Nanobody recognition of a YdhG-like domain-containing protein

This site on a YdhG-like domain-containing protein poses a problem of mixed chemistry. Its loops, strands and helices present aromatic rings and aliphatic groups alongside lysines, an aspartate and exposed backbone. A binder has to cover the nonpolar surface while compensating any polar groups it shields from water.

The target sequence is: MQKTKPKDIDEYISGFPKNIQDHLQEIRNTVKNAAPDATEAIKYDMPTFMLSGNLVHFAAFKNHIGFYPVPRNSDEFKEELSDFKGEKSTVQFSFDKPLPLDLIDRIVRYQVKKNLGK

The starting nanobody is: EVQLVESGGGLVQPGRSLTLSCAASGFTFDDYGMGWYRQAPGKQRELVAAIGNKLTDYIDSVRGRFTISRDNAKNSIYLQMNSLRPEDTALYYCARTSGGWYDDEDYGTWGQGTQVTVSS

Backbone model:
């Protein structure tokens, strides 16, 4: 039987070791709190939050969680985001460090304003 | 029916570059992560690079040399391979990949692959 795409974020998270599940739930809960009107989806085989289109995506890799989009060009965030690996619109949160939940919350609130100002 | 068609392989000298392409059809492309795999003679198939939408990961031996990308409007993924080495010689496959690339399992459909041979 071919493996199937997880149908929702619960199913996605359930496929990982417990410590990674905990990290994923922390991010999920932070996104929910910052964007209470967003809905959950799976796109590109990744947890995705939707609010007037795609809001944020995240995924577990072997040694980090990837998260995007992030506003690296914004004066508000560029210094903080420079401490994290990633490309122009992405960021990596290493499993060997605490998740920066305050930063994630602020990024999500920024993306909410951007999506709704359209 | 899911179809994955790889192209762009060839014979090149060490240090040169190639770009591989994969055209996908028969499924909702935006629902899946994608990856490039390779199989050298006598070796097991291995994941080389994976992409969700913008999130990417690579095995260590190609990091910095290979770049995976995706064009959702064309249902296609690409692999830019720079600074090719003889050990990159393999049959390269694209596939849907799973789980945010935490493991190397796939959704079970493979194309015929495209051969890359790096030889002086």

All structures here are computed, and every outcome is a prediction drawn from a modeled interface, with nothing measured. Each step compares a variant with the incumbent, the best design so far. Substitutions are always in the nanobody, whose three binding loops are called CDR1, CDR2 and CDR3. Numbering is sequential along each chain and follows no antibody scheme.

The first step is D31->Y in CDR1, and the predicted effect is strongly negative. The aspartate lies against target K5 and forms a backbone hydrogen bond with target D45, whereas the tyrosine variant cannot be placed reliably on the target. Losing a negative charge beside the lysine may contribute, but there are no dependable new contacts to examine.

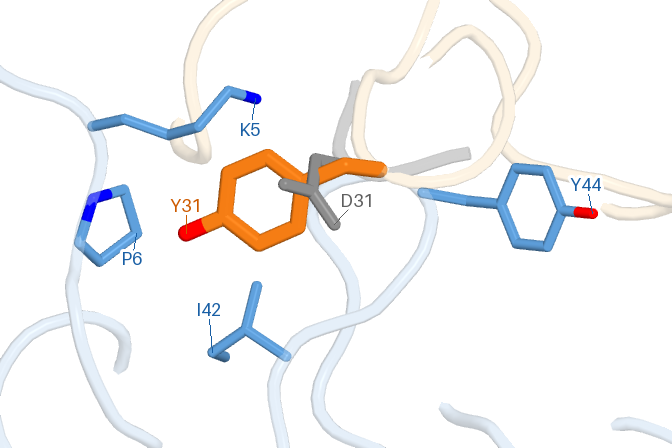
D31->Y near target K5, P6, I42 and Y44, with the old side chain gray, the new one orange and target residues blue. In every panel, a dashed line is a polar contact in that particular model; only those that persist from model to model count as bonds in the text.

At the same position, D31->W also has a strongly negative predicted effect. Again no trustworthy binding geometry emerges. Like tyrosine, tryptophan replaces a small acid with a large neutral ring system, which plausibly suits the surroundings of target K5 less well.

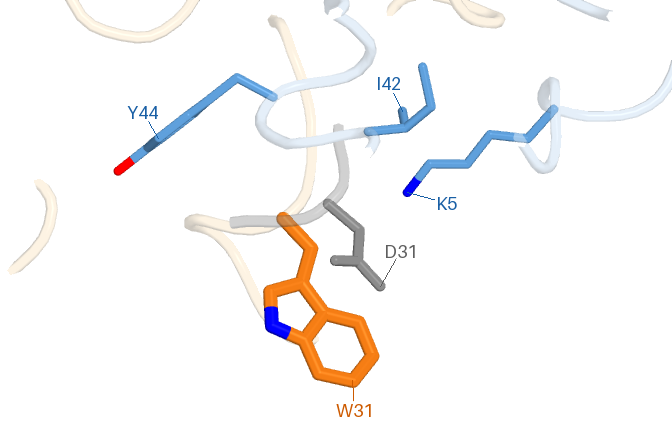
D31->W with target K5, I42 and Y44.

For N53->G in CDR2, the predicted effect is strongly positive, and the variant becomes the incumbent. The asparagine rests on target Y44 and hydrogen bonds to target Y68. Glycine only grazes these residues and target M46, but the backbone of neighboring binder K54 gains a hydrogen bond to target Y68. Removing the side chain probably lets the loop settle more favorably against the target.

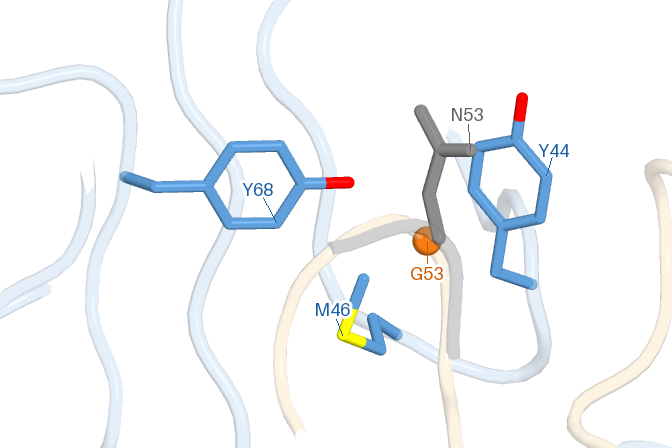
N53->G among target Y44, M46 and Y68.

S98->L, in CDR3, gives a negative predicted effect. Serine touches target K3 and hydrogen bonds to it, while leucine makes only glancing contact with target K3, P6 and D45. Binder Y107 also loses its packing against target K3 and T4. This polar corner seems better served by a small hydroxyl than by a branched hydrocarbon.

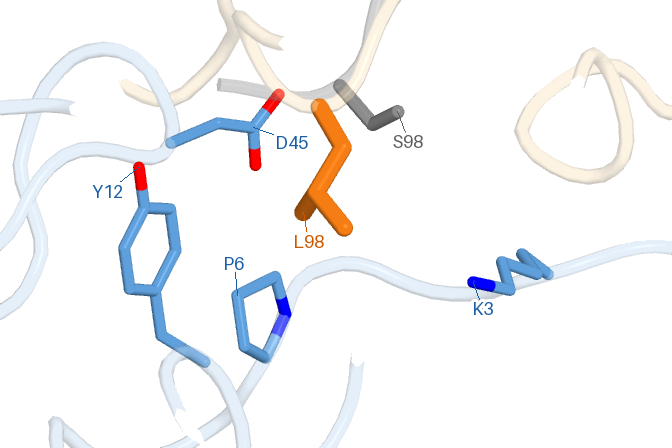
S98->L beside target K3, P6, Y12 and D45.

With K54->L in CDR2, the predicted effect is negative by a wide margin. Both residues lie against target Y68 and hydrogen bond to it through their backbone. The substitution removes a charge and adds a branch, but the contacts do not explain the loss.

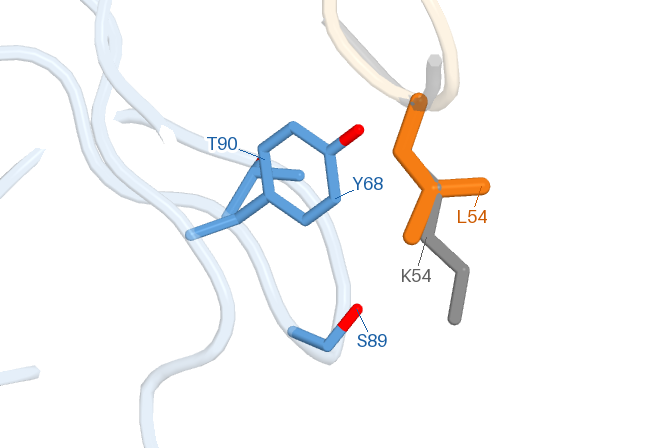
K54->L with target Y68, S89 and T90.

One position along, L55->W has a large negative predicted effect. Leucine nestles among target M46, F61, G66, F67, Y68 and T90. Tryptophan no longer reaches target G66 or F67, and the whole binder shifts, breaking the backbone bond from binder G33 to target Y44 and parting binder Y102 from target P17. The indole appears too large to fit without disturbing the other loops.

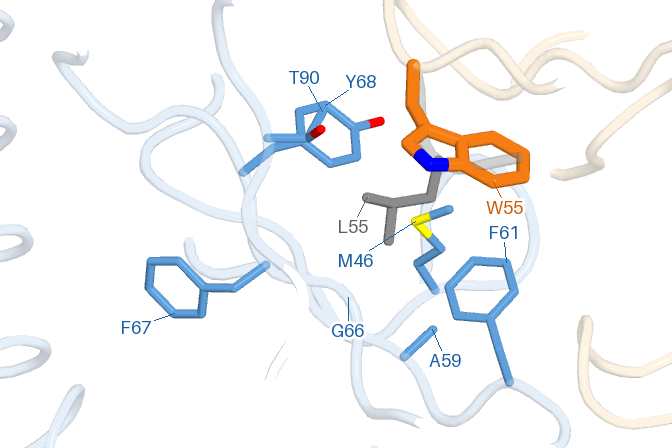
L55->W amid target M46, F61, G66, F67, Y68 and T90.

The next step, D30->M/T56->A/D106->N, alters all three loops. Its predicted effect is positive, and all three substitutions are carried forward. Methionine preserves the packing and backbone bond that position 30 makes with target Y44. Alanine, like the threonine before it, only brushes target F61. At position 106, a faint contact with target K3 becomes a backbone hydrogen bond, and binder W101 gains backbone bonds to target A60 and K62. Better main-chain pairing may underlie the gain, though no single substitution can be credited.

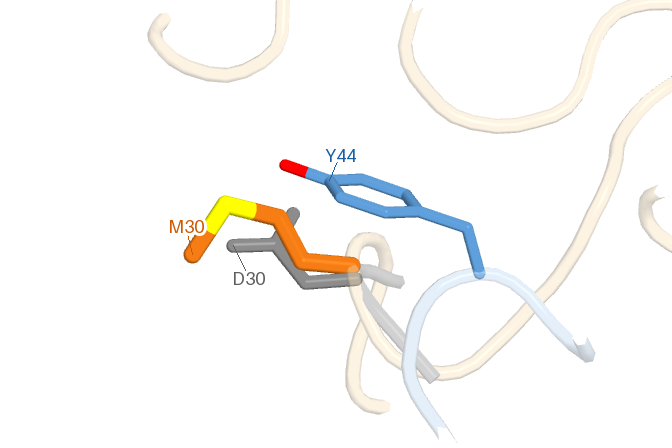
D30->M beside target Y44.

At the base of CDR3, T97->R has a positive predicted effect and joins the incumbent. Neither side chain does more than skim target D45. Nearby, binder S98 gains a hydrogen bond to the backbone of that aspartate, while backbone bonds from binder D31 to target Y44 and from binder N106 to target K3 disappear. The benefit may be indirect, through loop shape or electrostatics, but these mixed changes leave the cause open.

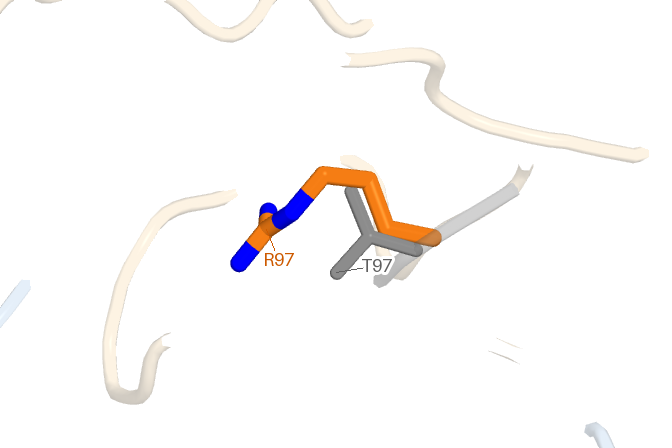
T97->R, with no target residue close enough to be drawn.

Y32->V/G53->I/K54->T spans CDR1 and CDR2, and its predicted effect is strongly negative. In the incumbent, Y32 leans on target K5, G53 sits lightly by target Y44, M46 and Y68, and K54 engages that last tyrosine. The variant has no reliable placement. Crowding at position 53 is plausible given the earlier result with glycine, but the three substitutions cannot be separated.

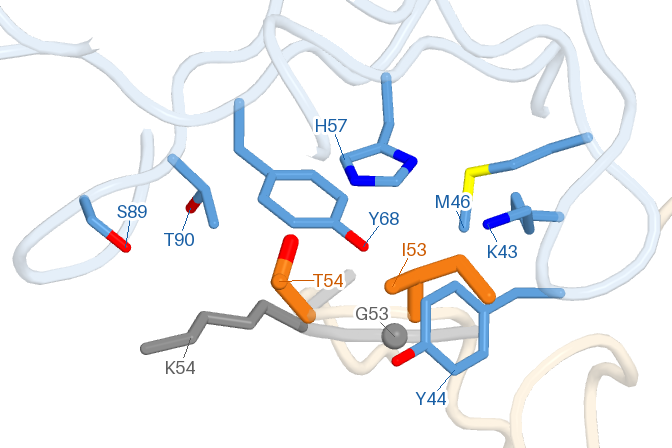
G53->I/K54->T near target Y44, M46, Y68, S89 and T90, with the variant laid onto the earlier design's pose.

For L55->I in CDR2, the predicted effect is negative. The isomer still meets target F61, G66, Y68 and T90 but loses target M46, and binder D57 comes away from target F61. Taken with the tryptophan result, this suggests that the site responds to shape as well as hydrophobicity, down to where the side chain branches.

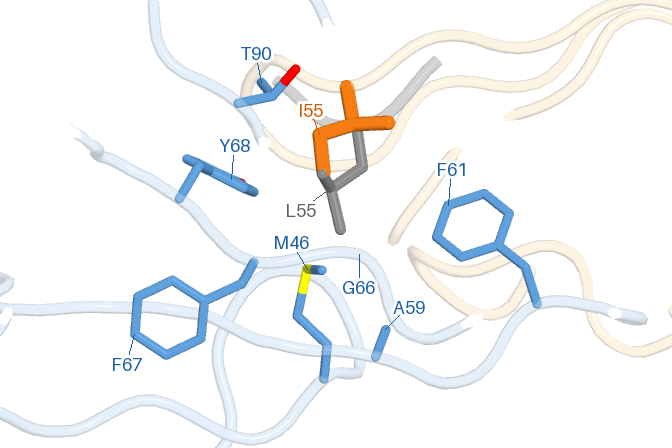
L55->I amid target M46, F61, G66, Y68 and T90.

A strongly negative predicted effect follows from Y32->G in CDR1. The ring's contact with target K5 vanishes, leaving glycine in marginal contact with target Y44 and D45. Binder D31 also loses target K5, and binder M30 loses both its packing and its backbone bond with target Y44. New contacts, including a hydrogen bond from binder K54 to target S89, do not compensate. The tyrosine probably helps hold CDR1 in position.

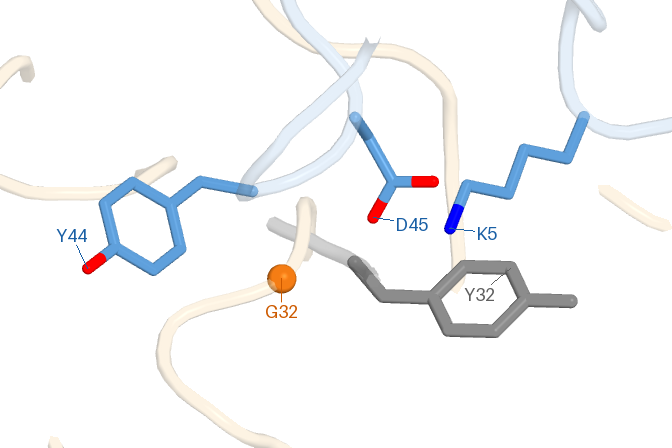
Y32->G with target K5, Y44 and D45.

D57->L in CDR2 carries a large negative predicted effect. Either side chain lies against target F61, and the losses appear in CDR3, where binder S98 and G99 give up hydrogen bonds to the backbone of target D45, and binder W101 its bond to target K62. The aspartate may support the arrangement of the loops in a way that leucine cannot, despite the nonpolar neighbor.

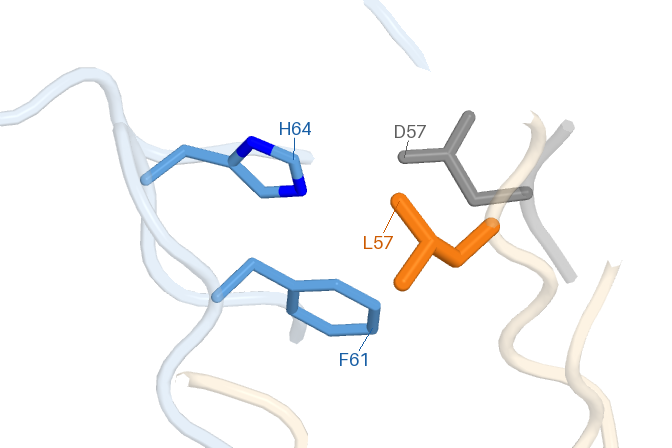
D57->L beside target F61 and H64.

In CDR3, Y102->A yields a negative predicted effect. Tyrosine covers a hydrophobic patch formed by target F16, P17 and I20, of which alanine reaches only F16. Contacts elsewhere are both gained and lost, with the bond from binder W101 to target K62 among the losses. A methyl group seems too small to cover this patch.

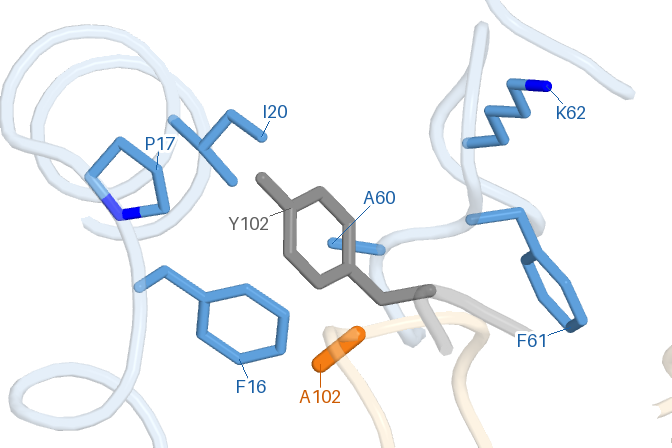
Y102->A facing target F16, P17, I20, A60, F61 and K62.

When D31->Y/G33->S/W101->Y alters CDR1 and CDR3 together, the predicted effect is strongly negative. Here binder Y31 retains contact with target K5, and S33 adds hydrogen bonds to target Y44 and D45. Binder Y101 keeps the tryptophan's contacts with target A60 and F61 and reaches target F16 and P17, but lacks the bond to target K62. Meanwhile, binder S98 and G99 lose their bonds to the target's Y44 and D45 segment. Those losses may outweigh the additions. D31->Y was unfavorable alone in the starting design, but its share here is unknown.

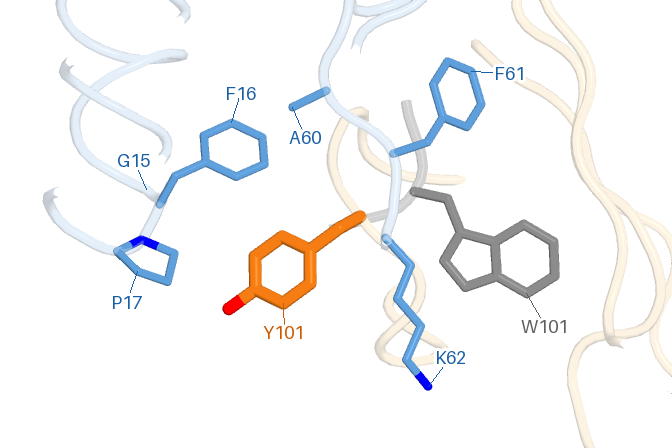
W101->Y near target F16, P17, A60, F61 and K62, with the old binder laid onto the new pose.

For G100->V in CDR3, the predicted effect is negative and large. Glycine scarcely meets target A59, A60 and F61, whereas valine presses against target M46, A59 and F61. However, binder G99 loses its backbone bonds to target Y44 and D45, and binder S98 its bond to the latter. The added bulk, or the reduced backbone freedom, probably pulls the loop out of register.

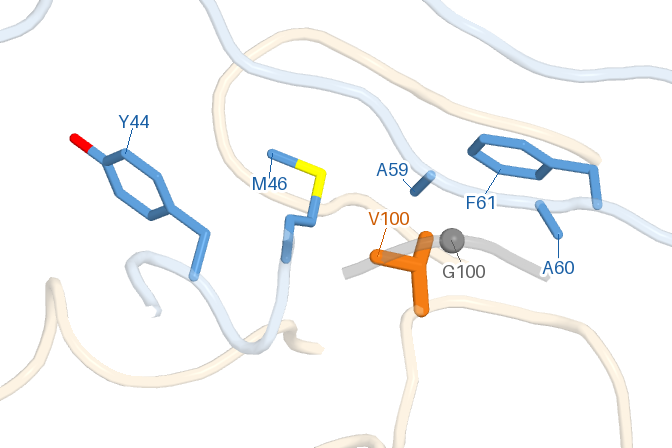
G100->V among target Y44, M46, A59, A60 and F61.

With Y102->W in the same loop, the predicted effect is roughly neutral, so the incumbent stays. Tryptophan covers target F16, P17 and I20 as tyrosine does, and extends to target F61 and K62. One aromatic ring apparently captures most of what this patch offers.

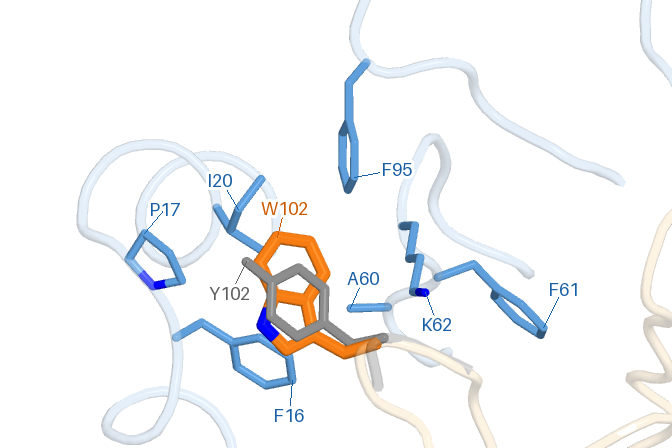
Y102->W facing target F16, P17, I20, F61 and K62.

The best design of the series carries D30->M/N53->G/T56->A/T97->R/D106->N. Its interface is modeled with confidence, and the combined predicted effect relative to the start is strongly positive.

Its sequence is: EVQLVESGGGLVQPGRSLTLSCAASGFTFMDYGMGWYRQAPGKQRELVAAIGGKLADYIDSVRGRFTISRDNAKNSIYLQMNSLRPEDTALYYCARRSGGWYDDENYGTWGQGTQVTVSS

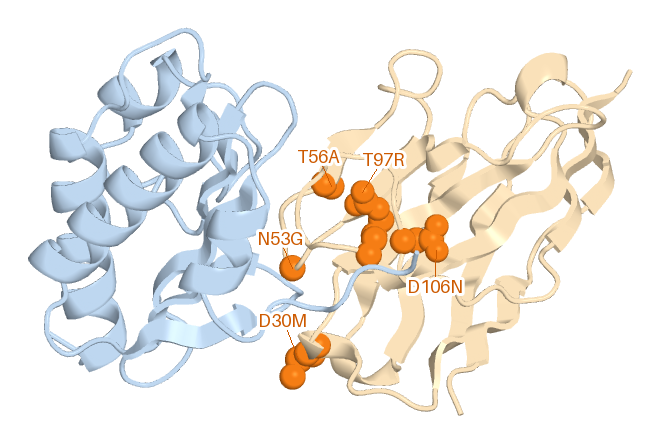
The whole final complex, with the target pale blue, the binder pale orange and side chains that differ from the start as orange spheres.

The predictions favor a binder that pairs with this target's backbone in two places. Binder M30, D31, G33, S98 and G99 engage the segment at target Y44 and D45, while binder W101 bonds to target A60 and K62. Around these bonds, the preferred binder side chains are leucine at 55 among target M46, F61 and Y68, tyrosine or tryptophan at 102 over target F16, P17 and I20, and aspartate at 31 with tyrosine at 32 beside target K5. They also favor glycine at binder positions 53 and 100, serine at 98 and, for less evident reasons, lysine at 54, aspartate at 57 and arginine at 97.

The substitutions to avoid, on these predictions, are large aromatics at 31, a bulkier or differently branched residue at 55, removal of the rings at 32 and 102, valine at 100, and leucine in place of the polar residues at 54, 57 and 98. Extra nonpolar contact tends to be a poor trade when the hydrogen bonds to the target's backbone are lost with it.